Student: The target is a phage tail assembly chaperone-like domain-containing protein from Pseudomonas: MNVFFCAETGGFYPGEPYGDAVGKECVELSLETYQTLMHEIEQGKEIKIVDGRPKAFNSVVRPDQLIAFERDWRDSNIRNTEWLVARHREEKDLELAPTLAVEQFSELLSYRQSLRDWPQTKSFPSAELRPIAPFWIAEQPQ

The starting binder is a nanobody, numbered sequentially along its chain: QVQLVESGGGLVQAGGSLRLSCAASGSIISTNTSGWYRQAPGKQRELVAAISSSGYILYADSVKGRFTLSRDNAKNTVYLQMNSLKPEDTAVYYCNVNLVGDYWGQGTQVTVSS

A model of the two together, with the target as the first chain:
């Protein structure tokens, strides 16, 4: 069985190129070369493309990446709720009836504070234990 | 509304590759956490890979080294390159974007034959 590798897709295609590799330049790998690469992946290596061919390299470990990922998540969720605070405050300043009920606005502010506090909690950075947004936020017209 | 459209699933021989794509309606990929989850029959939906707004990427332990997540912010699209596929990778794969709460695509089936 021949295995094709396509540098443009980064994929391995037993038998013949298929899917997104159809019509693209592929190189044929011996079964031995393919099996060696697959064994190296099982040993924890990663595949990179060198001169159009797949090569196995030791994996680079980034121990603080989970923390940075989770801080980005928190920041995005603070940013994505800012418009609700702004709308509510403008409505109050114009003496309009606010779109959010008093209880909803209180929930919103509490959620945003829990987001600010998230990195200091014992549960951080476990995504399963993130602050939970009030369910009604997703229903708000923008 | 946020709309997410997955493509690229299908039937593949064990050891082969597939590339999944998820196109989002609107320019939301570059500024939000997005990625892929999967759900096999009788199992809970699990994270496969996710990328943060700043570009930090996380992978499930079961896919590290085999799967590569990437994105094209200009096309508002996130990709999952799946290599060295195994029968246990068989599942429906769901695109996910986290804005406030999670938004999901309809799912694309990936089936890996032994």
């Amino acid at each position: 069985m021949n295995v094709f590798f396509c540098a443009e897709t980064g994929g391995f295609y037993p038998g013949e190129p298929y899917g997104d590799a159809v019509g693209k330049e592929c190189v044929e790998l011996s079964l031995e070369t393919y099996q060696t690469l697959m064994h190296e992946i099982e040993q924890g290596k990663e595949i990179k493309i060198v001169d159009g061919r797949p090569k196995a390299f030791n994996s680079v470990v980034r121990p603080d990446q989970l923390i940075a990922f989770e801080r980005d998540w928190r920041d995005s969720n603070i940013r994505n709720t800012e418009w609700l605070v702004a709308r509510h405050r403008e409505e109050k300043d114009l003496e309009l009836a606010p779109t959010l009920a008093v209880e909803q606005f209180s929930e919103l502010l509490s959620y945003r504070q829990s987001l600010r506090d998230w990195p200091q909690t014992k549960s951080f950075p476990s995504a399963e234990l993130r602050p939970i947004a009030p369910f009604w936020i997703a229903e708000q017209p923008q | 509304q946020v709309q997410l459209v997955e493509s690229g699933g299908g039937l593949v021989q064990a050891g082969g590759s597939l590339r999944l794509s998820c196109a989002a309606s609107g320019s939301i990929i570059s500024t939000n956490t997005s990625g892929w989850y999967r759900q096999a029959p009788g199992k809970q939906r699990e994270l496969v890979a996710a990328i943060s707004s700043s570009g930090y990427i996380l992978y499930a332990d079961s896919v590290k080294g085999r799967f590569t997540l990437s994105r094209d912010n200009a096309k508002n699209t996130v990709y999952l390159q799946m290599n060295s596929l195994k029968p246990e990778d068989t599942a429906v794969y769901y695109c996910n974007v986290n804005l406030v709460g999670d938004y999901w695509g309809q799912g694309t089936q990936v089936t890996v034959s032994s």

Where does it sit?

Tutor: All structures and binding effects here are computed, and none is measured. The nanobody's CDR loops lie along a target helix bearing Gln65, Phe69, Asp72, Trp73 and Asn80, while its framework meets the target around Phe12 and Tyr18. Each mutant is compared with the template, the best design so far.

Student: What does p.Thr31Asp/p.Thr33Ser do in CDR1? Thr31's backbone hydrogen-bonds to target Ser76 and Arg79, and Thr33 rests on target Phe69.

Tutor: Predicted binding is greatly reduced. Asp31 keeps only the bond to Arg79, Ser33 just grazes Phe69 and Trp73, and binder Leu99 loses its backbone bond to target Asn80. Removing a methyl group beside those rings may be costly, though Asp31 could share the blame.

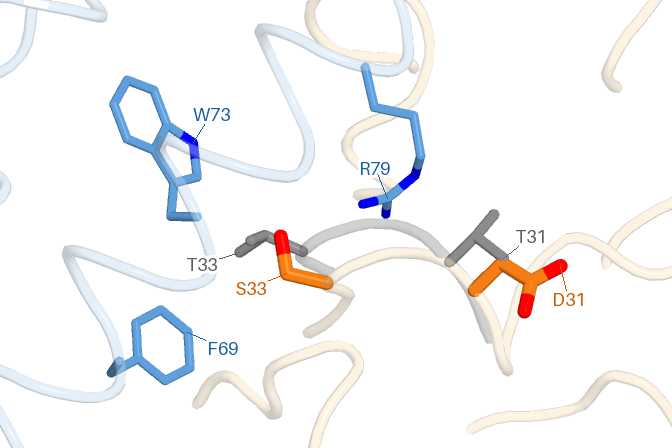
Here p.Thr31Asp/p.Thr33Ser appears near target Phe69, Trp73 and Arg79, with old side chains gray, new ones orange and target residues blue. Each close-up shows one of several predicted models, with close polar atoms joined by dashes; the description keeps to bonds found in a majority of the models.

Student: And p.Gly101Phe in CDR3? The glycine hardly reaches target Asn77.

Tutor: This improves predicted binding, and the mutant becomes the template. The ring settles against target Ala133, Phe135, Ile137 and Ala138, probably covering a nonpolar patch that glycine leaves bare. Binder Val100 also gains a backbone bond to target Asn77, although it leaves Ile137 and Leu99 loses its bond to Asn80.

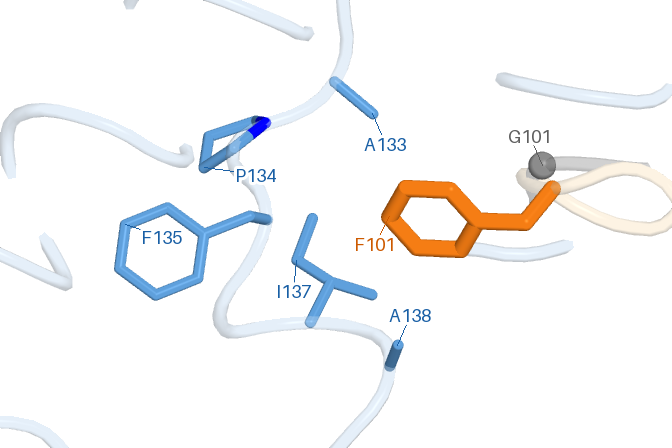
The mutation p.Gly101Phe is shown with target Ala133, Pro134, Phe135, Ile137 and Ala138.

Student: What about p.Ile57Thr in CDR2, where the backbone hydrogen-bonds to target Gln65?

Tutor: Predicted binding is essentially unchanged, so Ile57 stays. Threonine makes the same bond, as one might expect of a main-chain contact.

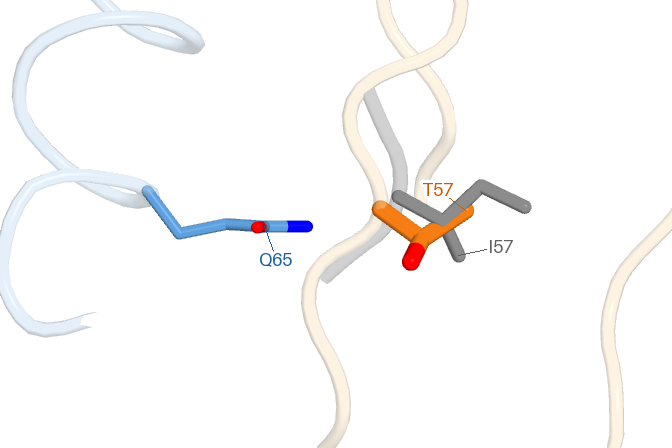
The mutation p.Ile57Thr is shown beside target Gln65.

Student: How does p.Ser53Thr/p.Tyr56Phe/p.Leu58Tyr fare in CDR2? On the target, Ser53 brushes Asp72 and Ser76, Tyr56 lies against Gln65, Ala68 and Phe69, and Leu58 meets Leu66 and Phe69.

Tutor: Predicted binding drops sharply, and the binder cannot be placed reliably. A ring at 58 might crowd the helix, but the three mutations cannot be separated.

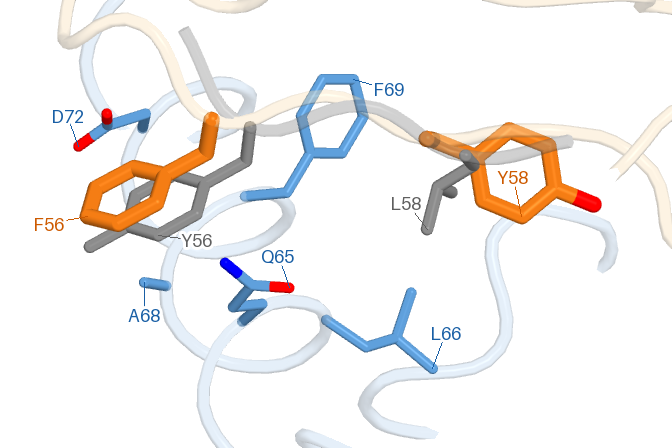
The mutations p.Tyr56Phe/p.Leu58Tyr appear with target Gln65, Leu66, Ala68, Phe69 and Asp72.

Student: Take p.Leu58Phe/p.Phe101Tyr. Leu58 touches target Leu66 and Phe69, and Phe101 covers the patch around target Phe135.

Tutor: There is a large reduction in predicted binding, with no dependable model of the complex. Extra bulk at 58 or a hydroxyl on the nonpolar patch could be responsible.

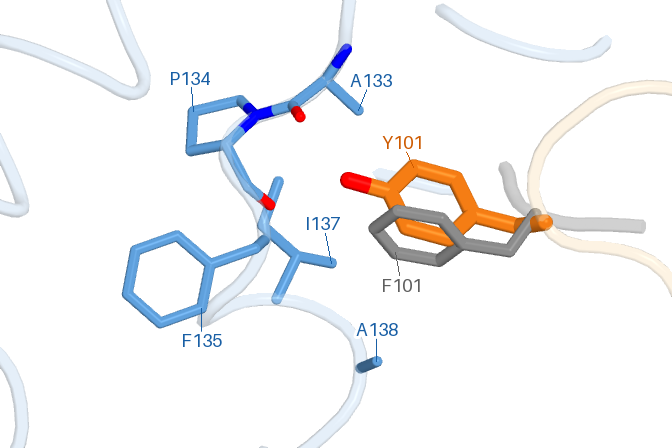
Laid onto the template's pose, p.Phe101Tyr appears with target Ala133, Pro134, Phe135, Ile137 and Ala138.

Student: What happens with p.Ser52Asn/p.Ser53Asn/p.Tyr56Trp? Ser52 touches target Phe69 and hydrogen-bonds to Asp72, Ser53 skims Asp72 and Ser76, and Tyr56 meets Gln65, Ala68 and Phe69.

Tutor: Predicted binding is much reduced. Asn52 keeps the serine's contacts and Asn53 leans on Asp72, but Trp56 misses Phe69. Binder Ile57 loses its bond to target Gln65, and the backbone bond to target Asn77 passes from Val100 to Leu99. Together, the larger side chains may unseat CDR2.

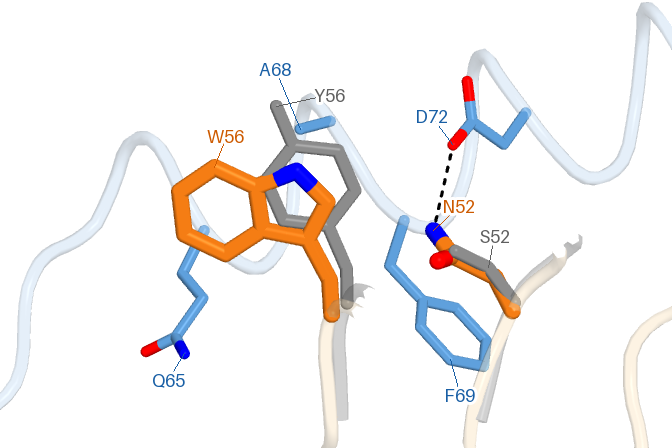
The mutations p.Ser52Asn/p.Tyr56Trp appear with target Gln65, Ala68, Phe69 and Asp72.

Student: And p.Ser52Phe/p.Val100Ser? Ser52 sits against target Phe69 and bonds to Asp72, while Val100 touches target Asn80 and bonds through its backbone to Asn77.

Tutor: Predicted binding falls steeply, and the binder's position becomes uncertain. Phenylalanine cannot replace the hydroxyl's bond to Asp72 and may not fit, while serine offers less nonpolar surface at 100. Either could matter.

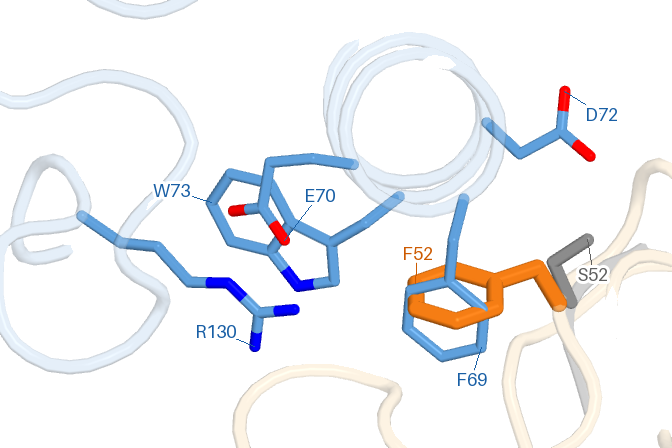
Overlaid on the template's pose, p.Ser52Phe appears with target Phe69, Glu70, Asp72, Trp73 and Arg130.

Student: What of p.Ser53Arg, given the serine's faint contact with target Asp72 and Ser76?

Tutor: It leaves predicted binding about the same and is not kept. Arg53 lands near the like charge of target Arg79, binder Thr31 loses its bond to Ser76, and framework Gln81 leaves target Gly10. The position seems to have room for a long side chain, without rewarding this one.

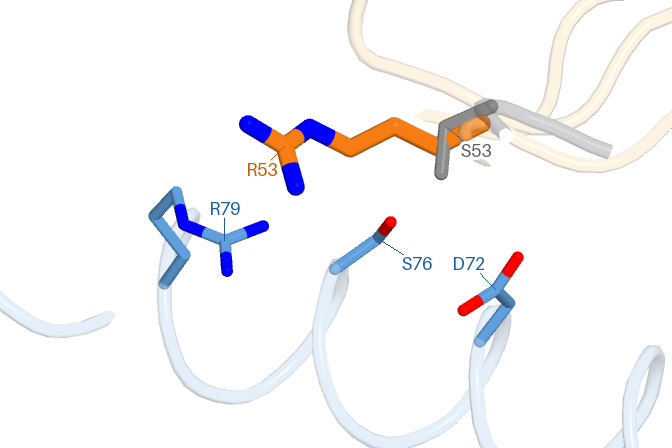
The mutation p.Ser53Arg is shown with target Asp72, Ser76 and Arg79.

Student: Consider p.Ser54Arg in CDR2. The serine hydrogen-bonds to target Asp72 through both backbone and side chain.

Tutor: Predicted binding is effectively unchanged, and the template stands. Arg54 keeps the backbone bond and forms salt bridges with target Asp72 and Asp75. Binder Ser53 also bonds to Asp72, while Tyr56 leaves target Gln65. Salt bridges may gain little here because water competes for the charges.

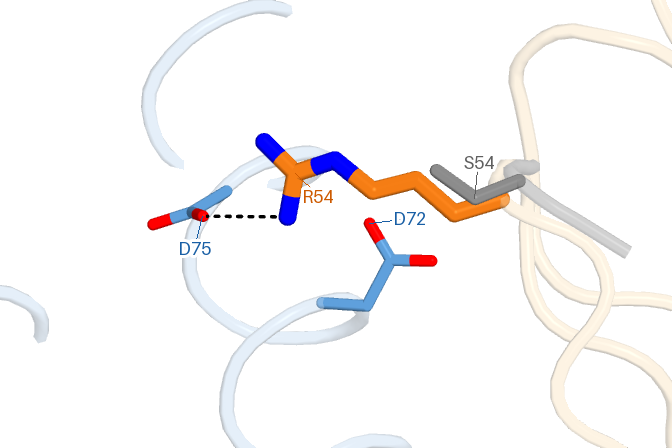
The mutation p.Ser54Arg is shown with target Asp72 and Asp75.

Student: How about p.Ser54Glu/p.Tyr56Arg? Ser54 bonds to target Asp72, and Tyr56 rests on Gln65, Ala68 and Phe69.

Tutor: No real change in predicted binding results, so neither is retained. Glu54 touches Asp72 without hydrogen-bonding, while Arg56 contacts Ala68 and forms a salt bridge with Asp72. That bridge may offset lost contacts, including backbone bonds from binder Thr31 and Val100.

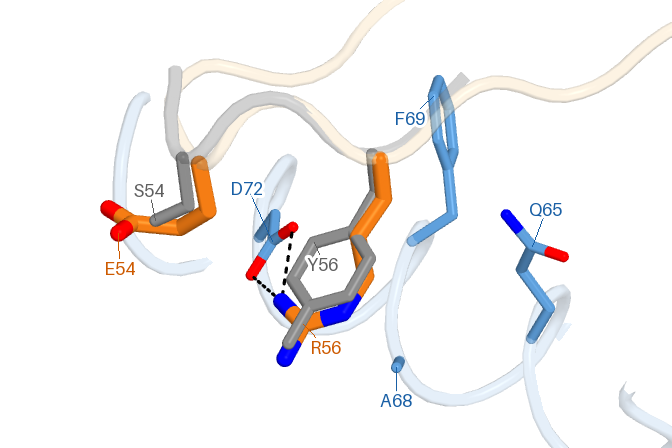
The mutations p.Ser54Glu/p.Tyr56Arg appear with target Gln65, Ala68, Phe69 and Asp72.

Student: What does p.Leu99Ala/p.Phe101Gly/p.Asp102Asn do in CDR3? Leu99 grazes target Asn80, Phe101 covers the nonpolar patch, and Asp102 has no lasting contact.

Tutor: Predicted binding is reduced. Gly101 only brushes target Ala138, Ala99 makes faint contacts, and Asn102 stays unengaged. Binder Asn98 and Val100 lose their bonds to target Asn77. Removing the ring is the likeliest cause, since adding it alone helps.

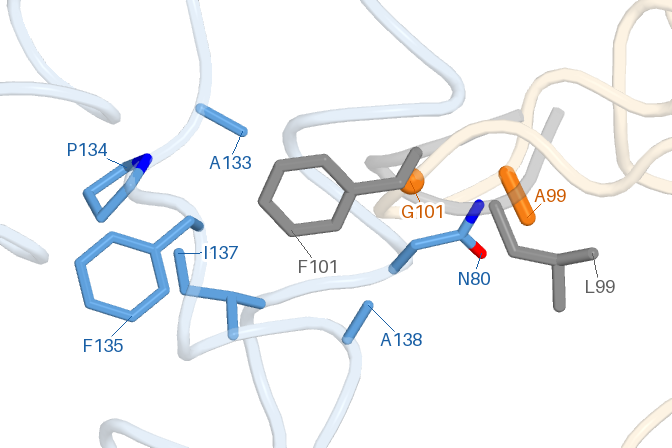
The mutations p.Leu99Ala/p.Phe101Gly appear with target Asn80, Ala133, Pro134, Phe135, Ile137 and Ala138.

Student: And p.Ile51Met/p.Leu58Phe in CDR2? Ile51 scarcely meets target Phe69, while Leu58 contacts both it and Leu66.

Tutor: This pair reduces predicted binding. Met51 remains marginal, Phe58 keeps Leu66 but loses Phe69, and binder Ile57 and Val100 lose their backbone bonds. Every mutant with a ring at 58 so far does worse, suggesting a poor fit, though each carries other mutations.

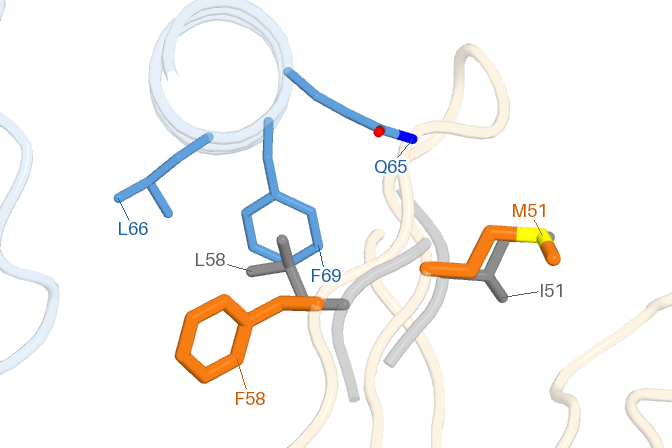
The mutations p.Ile51Met/p.Leu58Phe appear with target Gln65, Leu66 and Phe69.

Student: What about p.Leu99Phe, where the leucine only skims target Asn80?

Tutor: Predicted binding stays roughly level, and Leu99 remains. Phe99 makes fuller contact with Asn80, but a polar amide probably offers a ring little reward.

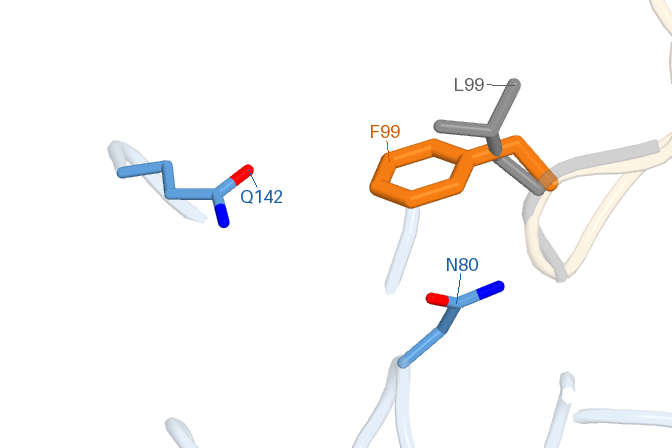
The mutation p.Leu99Phe is shown with target Asn80 and Gln142.

Student: How does p.Ser54Lys/p.Leu58Lys/p.Leu99Ile fare? On the target, Ser54 bonds to Asp72, Leu58 touches Leu66 and Phe69, and Leu99 brushes Asn80.

Tutor: Predicted binding is improved, and all three enter the template. Lys54 lies against Asp72 and keeps the backbone bond, binder Ser53 gains one to Asp72, and Ile99 rests on Asn80. Lys58 contacts Phe69, perhaps fitting through its flexibility, although its charge is near target Arg130. Binder Thr31 loses its bond to Ser76. The contacts do not reveal which mutation drives the gain.

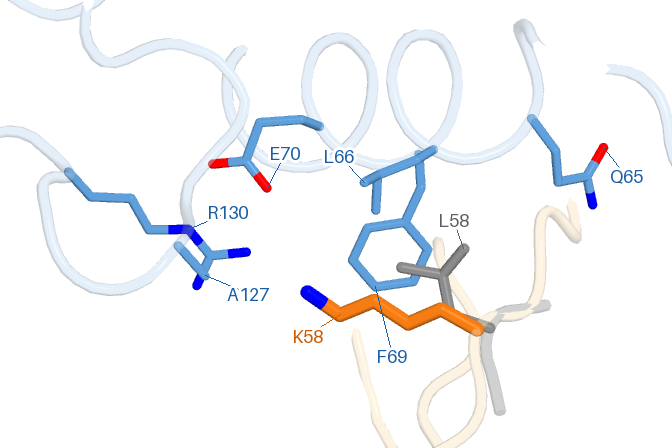
The mutation p.Leu58Lys is shown with target Gln65, Leu66, Phe69, Glu70, Ala127 and Arg130.

Student: And p.Tyr56Lys? The tyrosine lies over target Gln65, Ala68 and Phe69.

Tutor: Predicted binding is severely reduced, with no trustworthy placement of the binder. Losing the ring may not be the whole reason, because Arg56 is tolerated alongside Glu54. Here the new charge falls between binder Lys54 and Lys58, so repulsion may contribute.

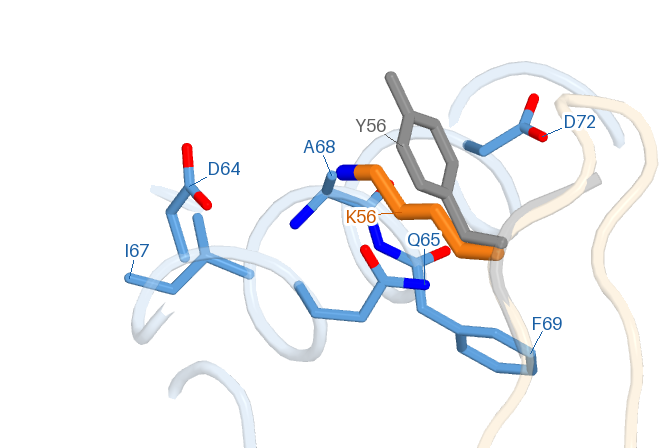
Laid onto the template's pose, p.Tyr56Lys appears with target Asp64, Gln65, Ile67, Ala68, Phe69 and Asp72.

Student: What about p.Thr33Val/p.Ser53Pro? Thr33 touches target Phe69, and Ser53's backbone bonds to target Asp72.

Tutor: Predicted binding improves, and both are kept. Val33 contacts both Phe69 and Trp73, and Pro53 rests against Asp72. Binder Lys58 reaches target Leu66, and the framework shifts, gaining some contacts and losing others. Replacing a hydroxyl with a methyl plausibly suits the aromatic rings, and proline may stiffen CDR2, but neither is tested alone.

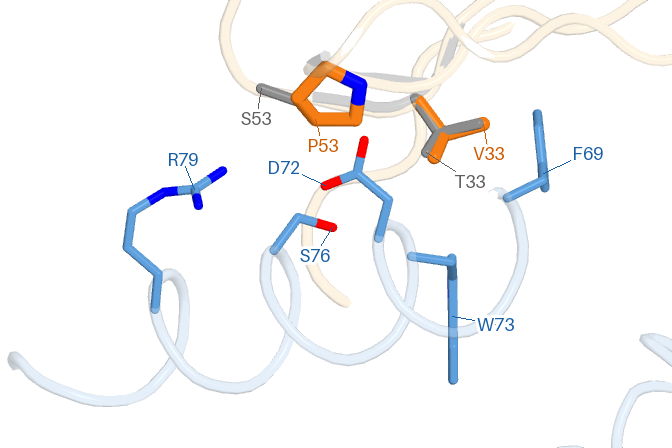
With the earlier binder laid onto the mutant's pose, p.Thr33Val/p.Ser53Pro appears with target Phe69, Asp72, Trp73, Ser76 and Arg79.

Student: Which design is best overall?

Tutor: The one carrying p.Thr33Val/p.Ser53Pro/p.Ser54Lys/p.Leu58Lys/p.Leu99Ile/p.Gly101Phe. Its interface is confidently modelled, and its predicted binding is greatly improved over the start: QVQLVESGGGLVQAGGSLRLSCAASGSIISTNVSGWYRQAPGKQRELVAAISPKGYIKYADSVKGRFTLSRDNAKNTVYLQMNSLKPEDTAVYYCNVNIVFDYWGQGTQVTVSS

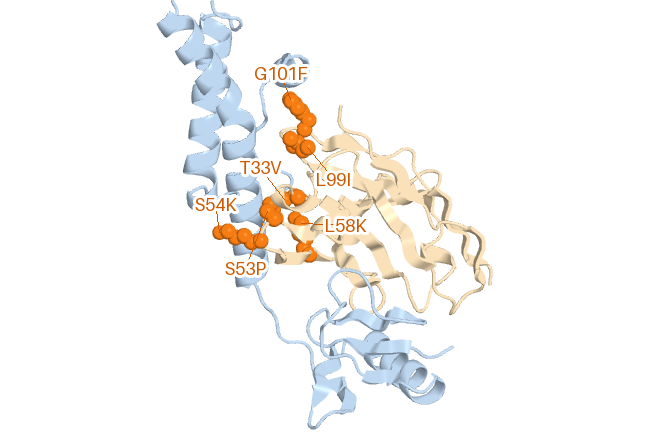
The whole final complex shows the target in pale blue, the binder in pale orange, and side chains that differ from the start as orange spheres.

Student: So what does this target want from a binder?

Tutor: The predictions favor phenylalanine at binder position 101, on the target's nonpolar patch around Phe135, the only gain traced to a single mutation. They also favor covering target Phe69 and Trp73, using valine at 33 with Tyr56 and a flexible chain such as lysine at 58. Target Asp72 is served by a small hydrogen-bond donor at 52, with Pro53 and Lys54 alongside. Binder Asn32, Asn98 and the backbones of 31, 57 and 100 supply further hydrogen bonds along the helix, and the unmutated framework supports them around target Tyr18.

The predictions disfavor lysine at 56 between the other lysines, and glycine at 101. Less certainly, since these come only in combinations, they warn against rings at 52 or 58, tryptophan at 56, and Asp31 with Ser33. Arginine at 53 or 54 and phenylalanine at 99 bring no predicted gain, so a new salt bridge or contact is not enough in itself.